# Fitting a nanobody to a RelE/StbE toxin

How does a protein grip oily side chains that sit among charges? This site on a bacterial type II mRNA interferase toxin of the RelE/StbE family is mostly helical, with leucines and isoleucines beside lysine, aspartate and glutamate. A binder must cover the nonpolar surface without depriving charged groups of partners. Every structure and binding outcome here comes from computation, not measurement.

The target: MKTRVSIAKKAEKSLNKIPKHILIQFDLWVEIIETDGLKSMQKVKGYRDHALKGERKGQRSSSLSKSWRVIYQLNEVTNQLTVEVLEVNHHEYKK

The starting nanobody: EVQLVESGGGLVQAGGSLRLFCAASGFSIKNALMAWLRQAPGKRREWVALIDSSNSTEYADSVKDRFTISRDNAKNTVSLQMNSLKPEDTAIYFCARITYRGGALWGQGTQVTVSS

In silico complex, binder last:
Amino acid sequence: MKTRVSIAKKAEKSLNKIPKHILIQFDLWVEIIETDGLKSMQKVKGYRDHALKGERKGQRSSSLSKSWRVIYQLNEVTNQLTVEVLEVNHHEYKK
Amino acid sequence: EVQLVESGGGLVQAGGSLRLFCAASGFSIKNALMAWLRQAPGKRREWVALIDSSNSTEYADSVKDRFTISRDNAKNTVSLQMNSLKPEDTAIYFCARITYRGGALWGQGTQVTVSS
Repeated sequence: MKTRVSIAKKAEKSLNKIPKHILIQFDLWVEIIETDGLKSMQKVKGYRDHALKGERKGQRSSSLSKSWRVIYQLNEVTNQLTVEVLEVNHHEYKK
Repeated sequence: EVQLVESGGGLVQAGGSLRLFCAASGFSIKNALMAWLRQAPGKRREWVALIDSSNSTEYADSVKDRFTISRDNAKNTVSLQMNSLKPEDTAIYFCARITYRGGALWGQGTQVTVSS
């Protein structure tokens, strides 16, 4: 079963405006998921992948850098796992 | 068919220089965001240098002032000049066309080995 990454409209708009080196990090994050699977990405310590709580329950976060995060959720239909990217945020200054 | 083919890798002594080349086919690099990345044994692939369609460049801190990315739109190639090489620069080097959708196009890579 191949894991696919989809990108919500809000996240697409953000990706057009983020620093270019963060866009490269995002592309690497996607490649690991689509090539090696979600669990392989989650094993990368630098991503600090974790489940979110409270208002974001059901969503997950991975770090692309010290200050940039990918917020995503998982959708599974008929043994197809989709990683849906909801947001790409500059986290340190927006909380 | 859209392809990137890297060349110019090899064995070089520490302190030496090497120039990598990336030939693009099936698309024009003129309007693309192009990058060099590398993957050392047991490490994740990491970005090294990028060049955008306006020839604006950025470099990872570990290679700043030693590496220079450039492109030749007429030949549809991207180059990486690597100077003052260190054993830590040993890696497979990849040329990439970067997209916002995570569907970057990668070449097969070229091995650079820096001996002490």

Numbering runs sequentially along each chain rather than by an antibody scheme. All edits are to the binder, and each design is built on and compared with the running best, initially the starting nanobody.

## 1. Positions 33 and 101

What do L33G in CDR1 and R101N in CDR3 do to the complex? They are predicted to weaken it, and are dropped. Binder L33 rests against target K20, while binder R101 forms a salt bridge with target E12. Glycine removes a side chain and asparagine a charge, but the variant has no reliable pose, and we cannot apportion the loss.

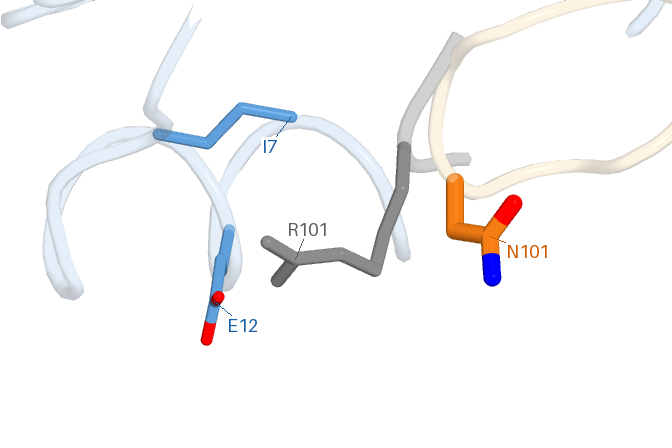
R101N near target I7 and E12, with the old side chain gray, the new one orange and the target blue. The close-ups each come from a single predicted structure, whose polar contacts are dashed; the text counts only contacts that most of the models share.

## 2. Position 50

Is L50E in CDR2 worth making? Probably not: binding is predicted to fall, so leucine stays. It lies against target K20, H21 and I24. Glutamate might seem a partner for the lysine, but it would also press a charge against isoleucine. That is a plausible cost, though the variant's placement is uncertain.

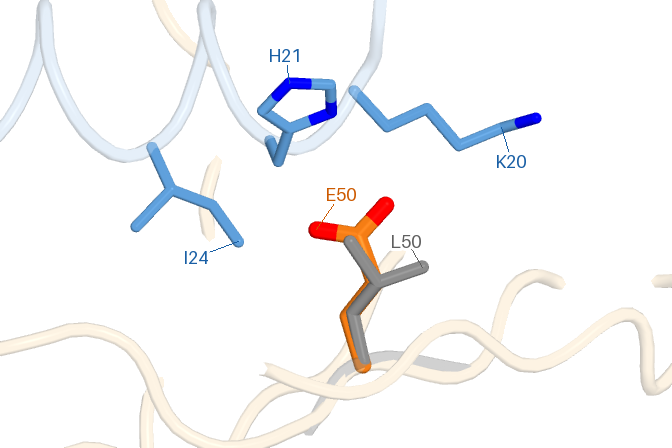
L50E laid onto the earlier design's pose, beside target K20, H21 and I24.

## 3. Positions 101 and 102

Do R101K and G102E in CDR3 make the binder stick better? Yes, predicted binding improves, and both enter the running best. Surprisingly, the salt bridge from 101 to target E12 and the backbone hydrogen bond from 102 to target D27 disappear, and neither new residue keeps a steady contact. Binder Y100 now reaches target N16, so the loop may settle differently. Neither edit can be credited alone.

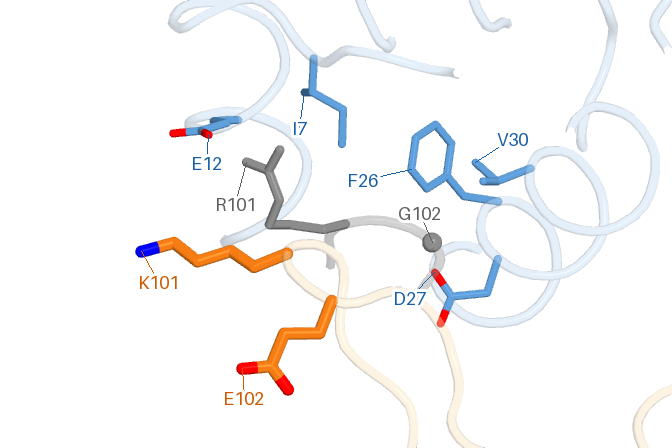
R101K and G102E, with target I7, E12, F26, D27 and V30.

## 4. Position 100

Is binding impaired by Y100W in CDR3? Not at all: it is predicted to be enhanced, and we keep the edit. Tyrosine touches target L15, N16 and L23 and hydrogen-bonds to N16. Tryptophan preserves all this and extends to target I7, E12 and F26. Its larger ring system probably buries more of this largely nonpolar patch.

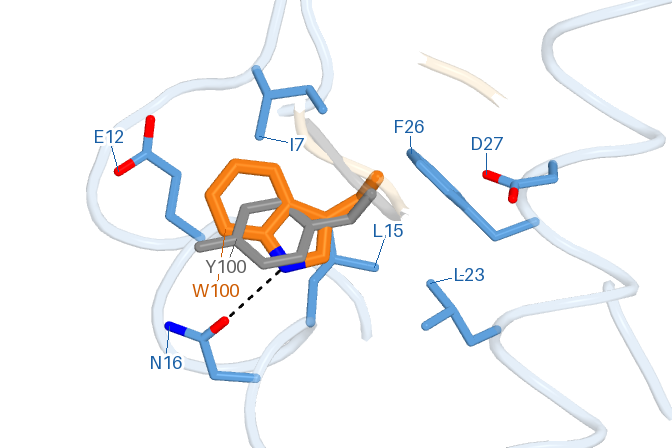
Y100W among target I7, E12, L15, N16, L23, F26 and D27.

## 5. Position 99

What does T99I in CDR3 do to the complex? It weakens it greatly in the prediction, so threonine remains. This residue hydrogen-bonds to target D27 through its backbone, which isoleucine could in principle also do. A bulkier side chain without a hydroxyl may disturb the loop, but no dependable pose emerges to confirm that.

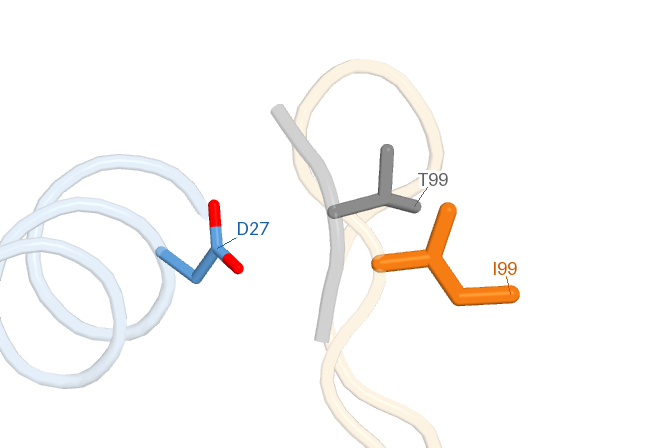
T99I beside target D27.

## 6. Positions 50 and 98

Are L50Y and, in CDR3, I98W worth making? Probably not: predicted binding falls steeply, and both are discarded. Binder L50 and I98 share target I24, with I98 also covering target L23. Aromatic rings could crowd this shared surface, although the variant cannot be placed with confidence and either edit might be responsible.

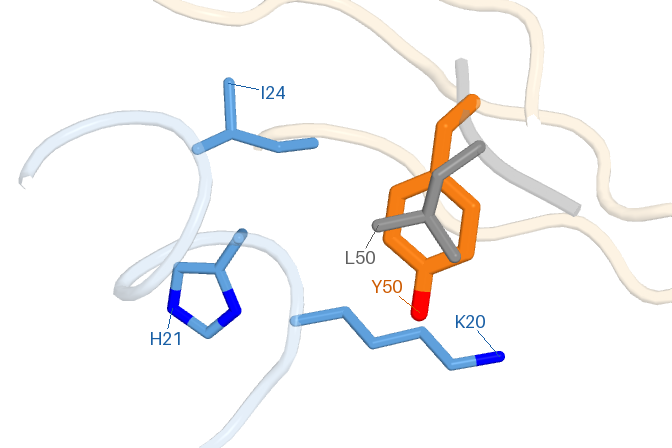
L50Y with target K20, H21 and I24.

## 7. Position 50

Does L50M give a better grip? No, modelled binding gets worse, and leucine is retained. Methionine still meets target K20, H21 and I24, but the binder's framework L37 loses contact with I24. A longer, more flexible chain may fit less snugly despite being similarly nonpolar.

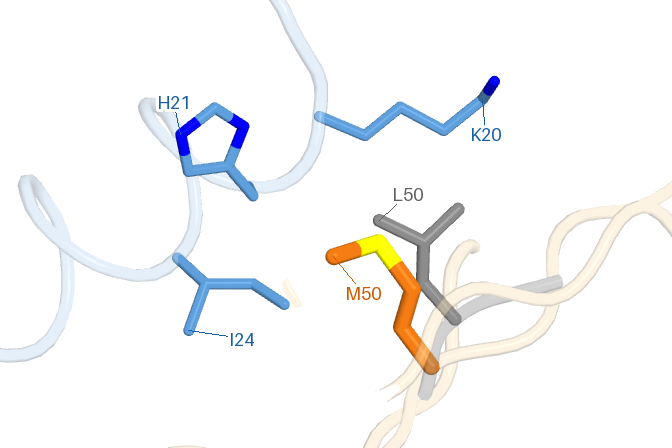
L50M against target K20, H21 and I24.

## 8. Position 33

Is binding impaired by L33Y? Yes, severely, according to the prediction, and we leave it out. Leucine offers target K20 a compact nonpolar surface, suited to a lysine's hydrocarbon stem. Tyrosine's long, rigid ring may not fit there, but without a trustworthy pose this remains a guess.

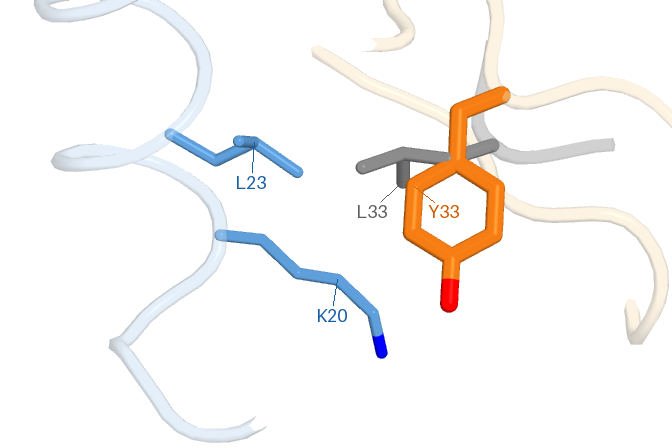
L33Y near target K20 and L23.

## 9. Positions 50 and 98

What do L50I and I98F do to the complex? They are predicted to weaken it greatly, and neither is kept. I50 retains leucine's partners, while F98 stays on target I24 but trades L23 for D27. Binder L37, R45 and A104 lose their packing against target I24, L28 and D27, respectively. Together, the edits seem to unseat the surrounding interface.

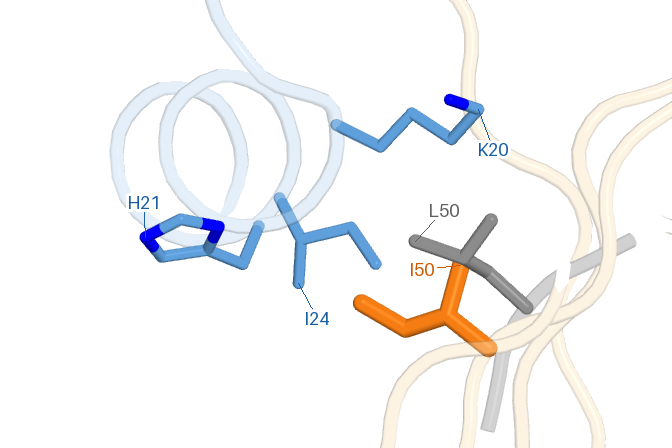
L50I beside target K20, H21 and I24.

## 10. Position 103

Is G103R in CDR3 worth making? Probably, yes: a gain in binding is predicted, and it joins the running best. Glycine has no lasting contact here. Arginine lies along target V30 and E34, forms a salt bridge with E34 and hydrogen-bonds to the backbone of target V5. These additions apparently outweigh any repulsion from the target's nearby R4.

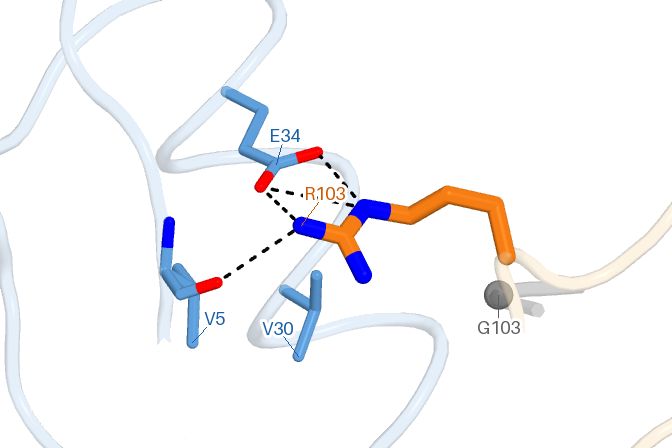
G103R with target V5, V30 and E34.

## 11. Position 99

Does T99S help the binder hold on? Yes, predicted binding improves, and serine is carried forward. The backbone hydrogen bond to target D27 is unchanged, so the contacts do not explain the gain. Since isoleucine fares poorly here, the loop may prefer a small, unbranched side chain.

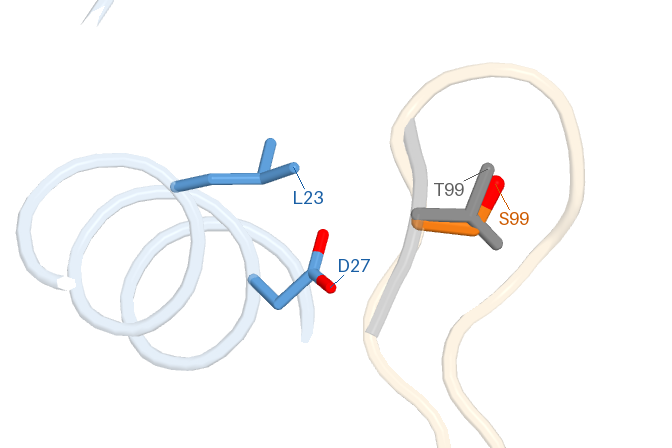
T99S near target L23 and D27.

## 12. Positions 50 and 98

Is binding impaired by L50I with I98L? Yes, heavily in the model, so the running best stands. Both positions keep their target partners, and binder E58 even gains a salt bridge with target K20. The contacts leave the loss unexplained. These isomers differ only in branching, which suggests that exact shape matters at one position or both.

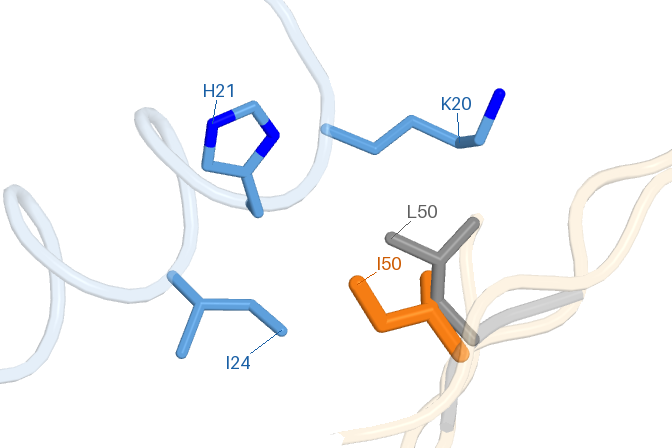
L50I alongside target K20, H21 and I24.

## 13. Positions 100 and 101

What do W100T and K101Q do to the complex? They weaken it sharply in the prediction, and are set aside. Threonine keeps target L15, L23 and the hydrogen bond to N16, but no longer reaches I7, E12 or F26. Binder K101 only grazes target N16, and glutamine makes no stable contact. Losing the ring is the likelier cause, though this design does not isolate it.

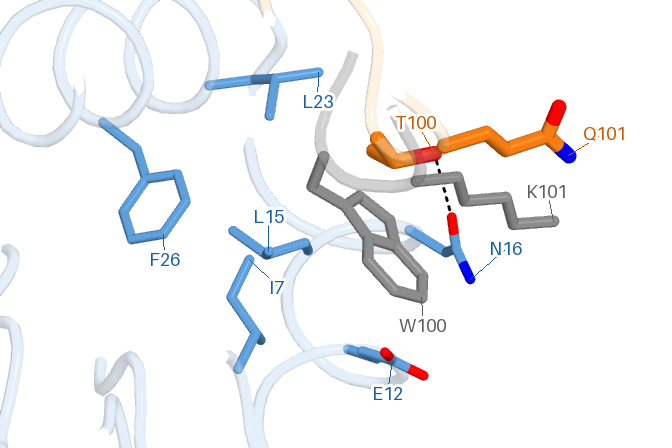
W100T and K101Q, with target I7, E12, L15, N16, L23 and F26.

## 14. Position 33

Is L33Q worth making? Probably not: a large fall in binding is predicted, and leucine stays. Glutamine still touches target K20, so no lost partner accounts for this. Its polar amide may be a poor replacement for leucine's branched hydrocarbon against the lysine stem.

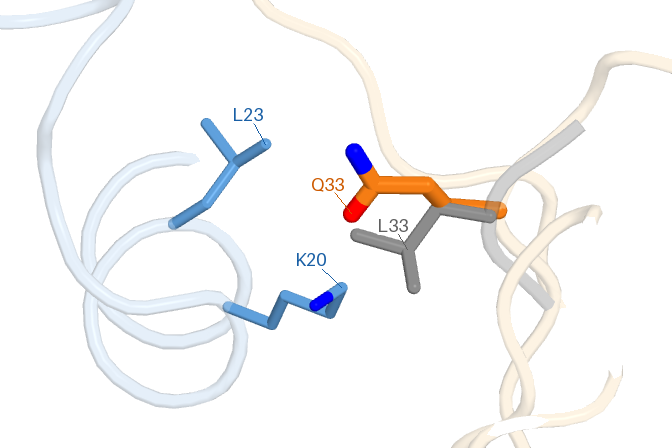
L33Q near target K20 and L23.

## 15. Position 50

Does L50H make the binder stick better? No, computed binding is far worse, and we discard it. Histidine keeps leucine's partners, and binder W100 gains a hydrogen bond to the backbone of target L15. However, binder L37 loses target I24 and binder W47 loses target H21. The flat, polar ring probably disrupts the neighbouring framework's fit.

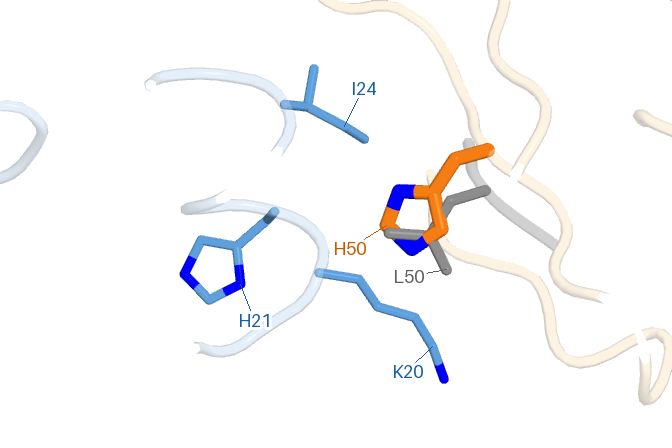
L50H against target K20, H21 and I24.

## 16. Position 104

Is binding impaired by A104K in CDR3? Yes, a large loss is predicted, so alanine remains. Both residues touch target D27, but lysine forms no salt bridge with it. Binder E58 gains a hydrogen bond to target H21, while binder L37 loses target I24 and L28, and binder W106 loses D27. The longer chain may push the framework away.

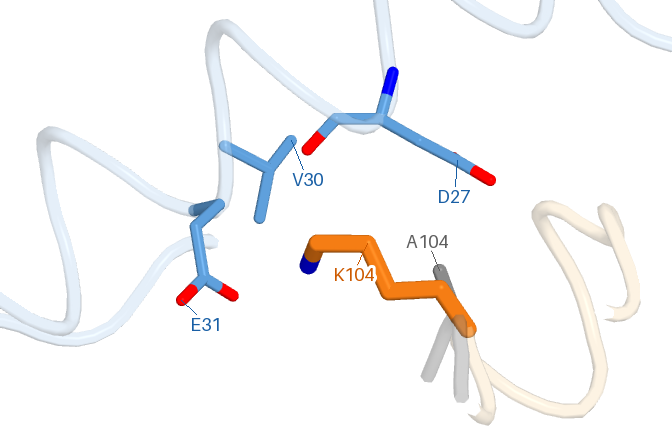
A104K with target D27, V30 and E31.

## 17. Positions 50 and 104

What do L50I and A104W do to the complex? They are expected to weaken it greatly, and both are dropped. I50 keeps leucine's partners, but position 104 shifts from target D27 to E31. Binder L37 again loses target I24, and binder W106 loses D27. Crowding at 104 would echo the lysine result, though L50I may contribute.

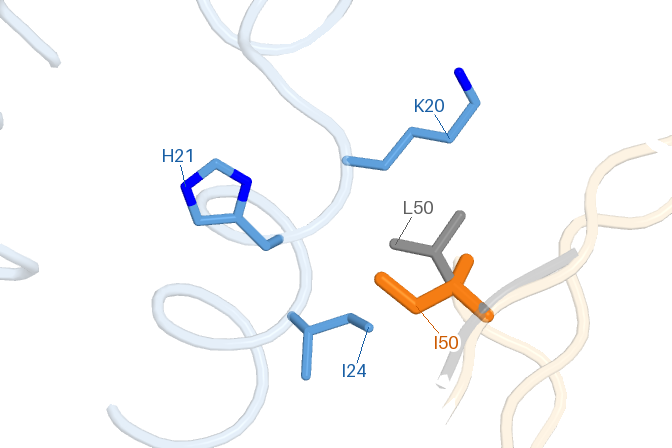
L50I next to target K20, H21 and I24.

## The resulting nanobody

The overall best is design 11, carrying T99S, Y100W, R101K, G102E and G103R, all in CDR3. It is predicted to bind far better than the start, with a confidently modelled interface.

Its sequence: EVQLVESGGGLVQAGGSLRLFCAASGFSIKNALMAWLRQAPGKRREWVALIDSSNSTEYADSVKDRFTISRDNAKNTVSLQMNSLKPEDTAIYFCARISWKERALWGQGTQVTVSS

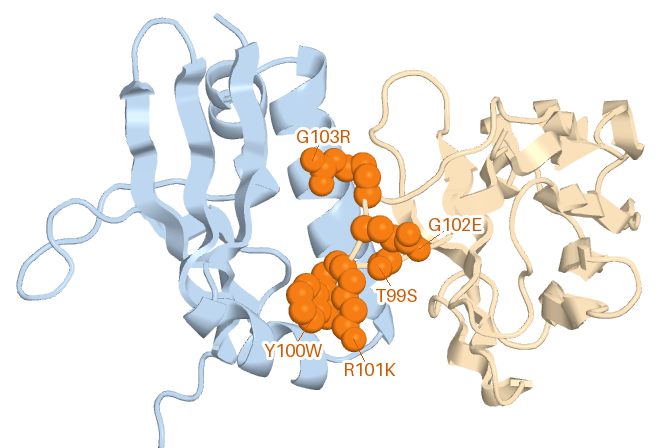
The whole final complex, with the target pale blue, the binder pale orange and side chains that differ from the start as orange spheres.

## What does this target want?

The predictions favor compact nonpolar side chains over target K20, H21, L23 and I24. Binder L33, L50 and I98 supply them, supported by framework L37 and W47. Every design altering 33, 50 or 98 fares worse, even with isomers, although edits at 98 are never tested alone.

They favor a large aromatic, tryptophan, at binder 100, covering target I7, L15, L23 and F26 and hydrogen-bonding to N16. Small residues suit the positions by target D27: serine at 99 and alanine at 104.

Around this core, the modelled interface pairs binder R103 with target E34, binder D52 with target K20, and binder R45 and W106 with target E31, while binder R44 meets target V44 and Y47. Of these positions, only 103 is varied.

The predictions argue against polar or aromatic replacements at 33 and 50, bulk at 99 and 104, and trusting a new salt bridge or hydrogen bond without checking the packing around it.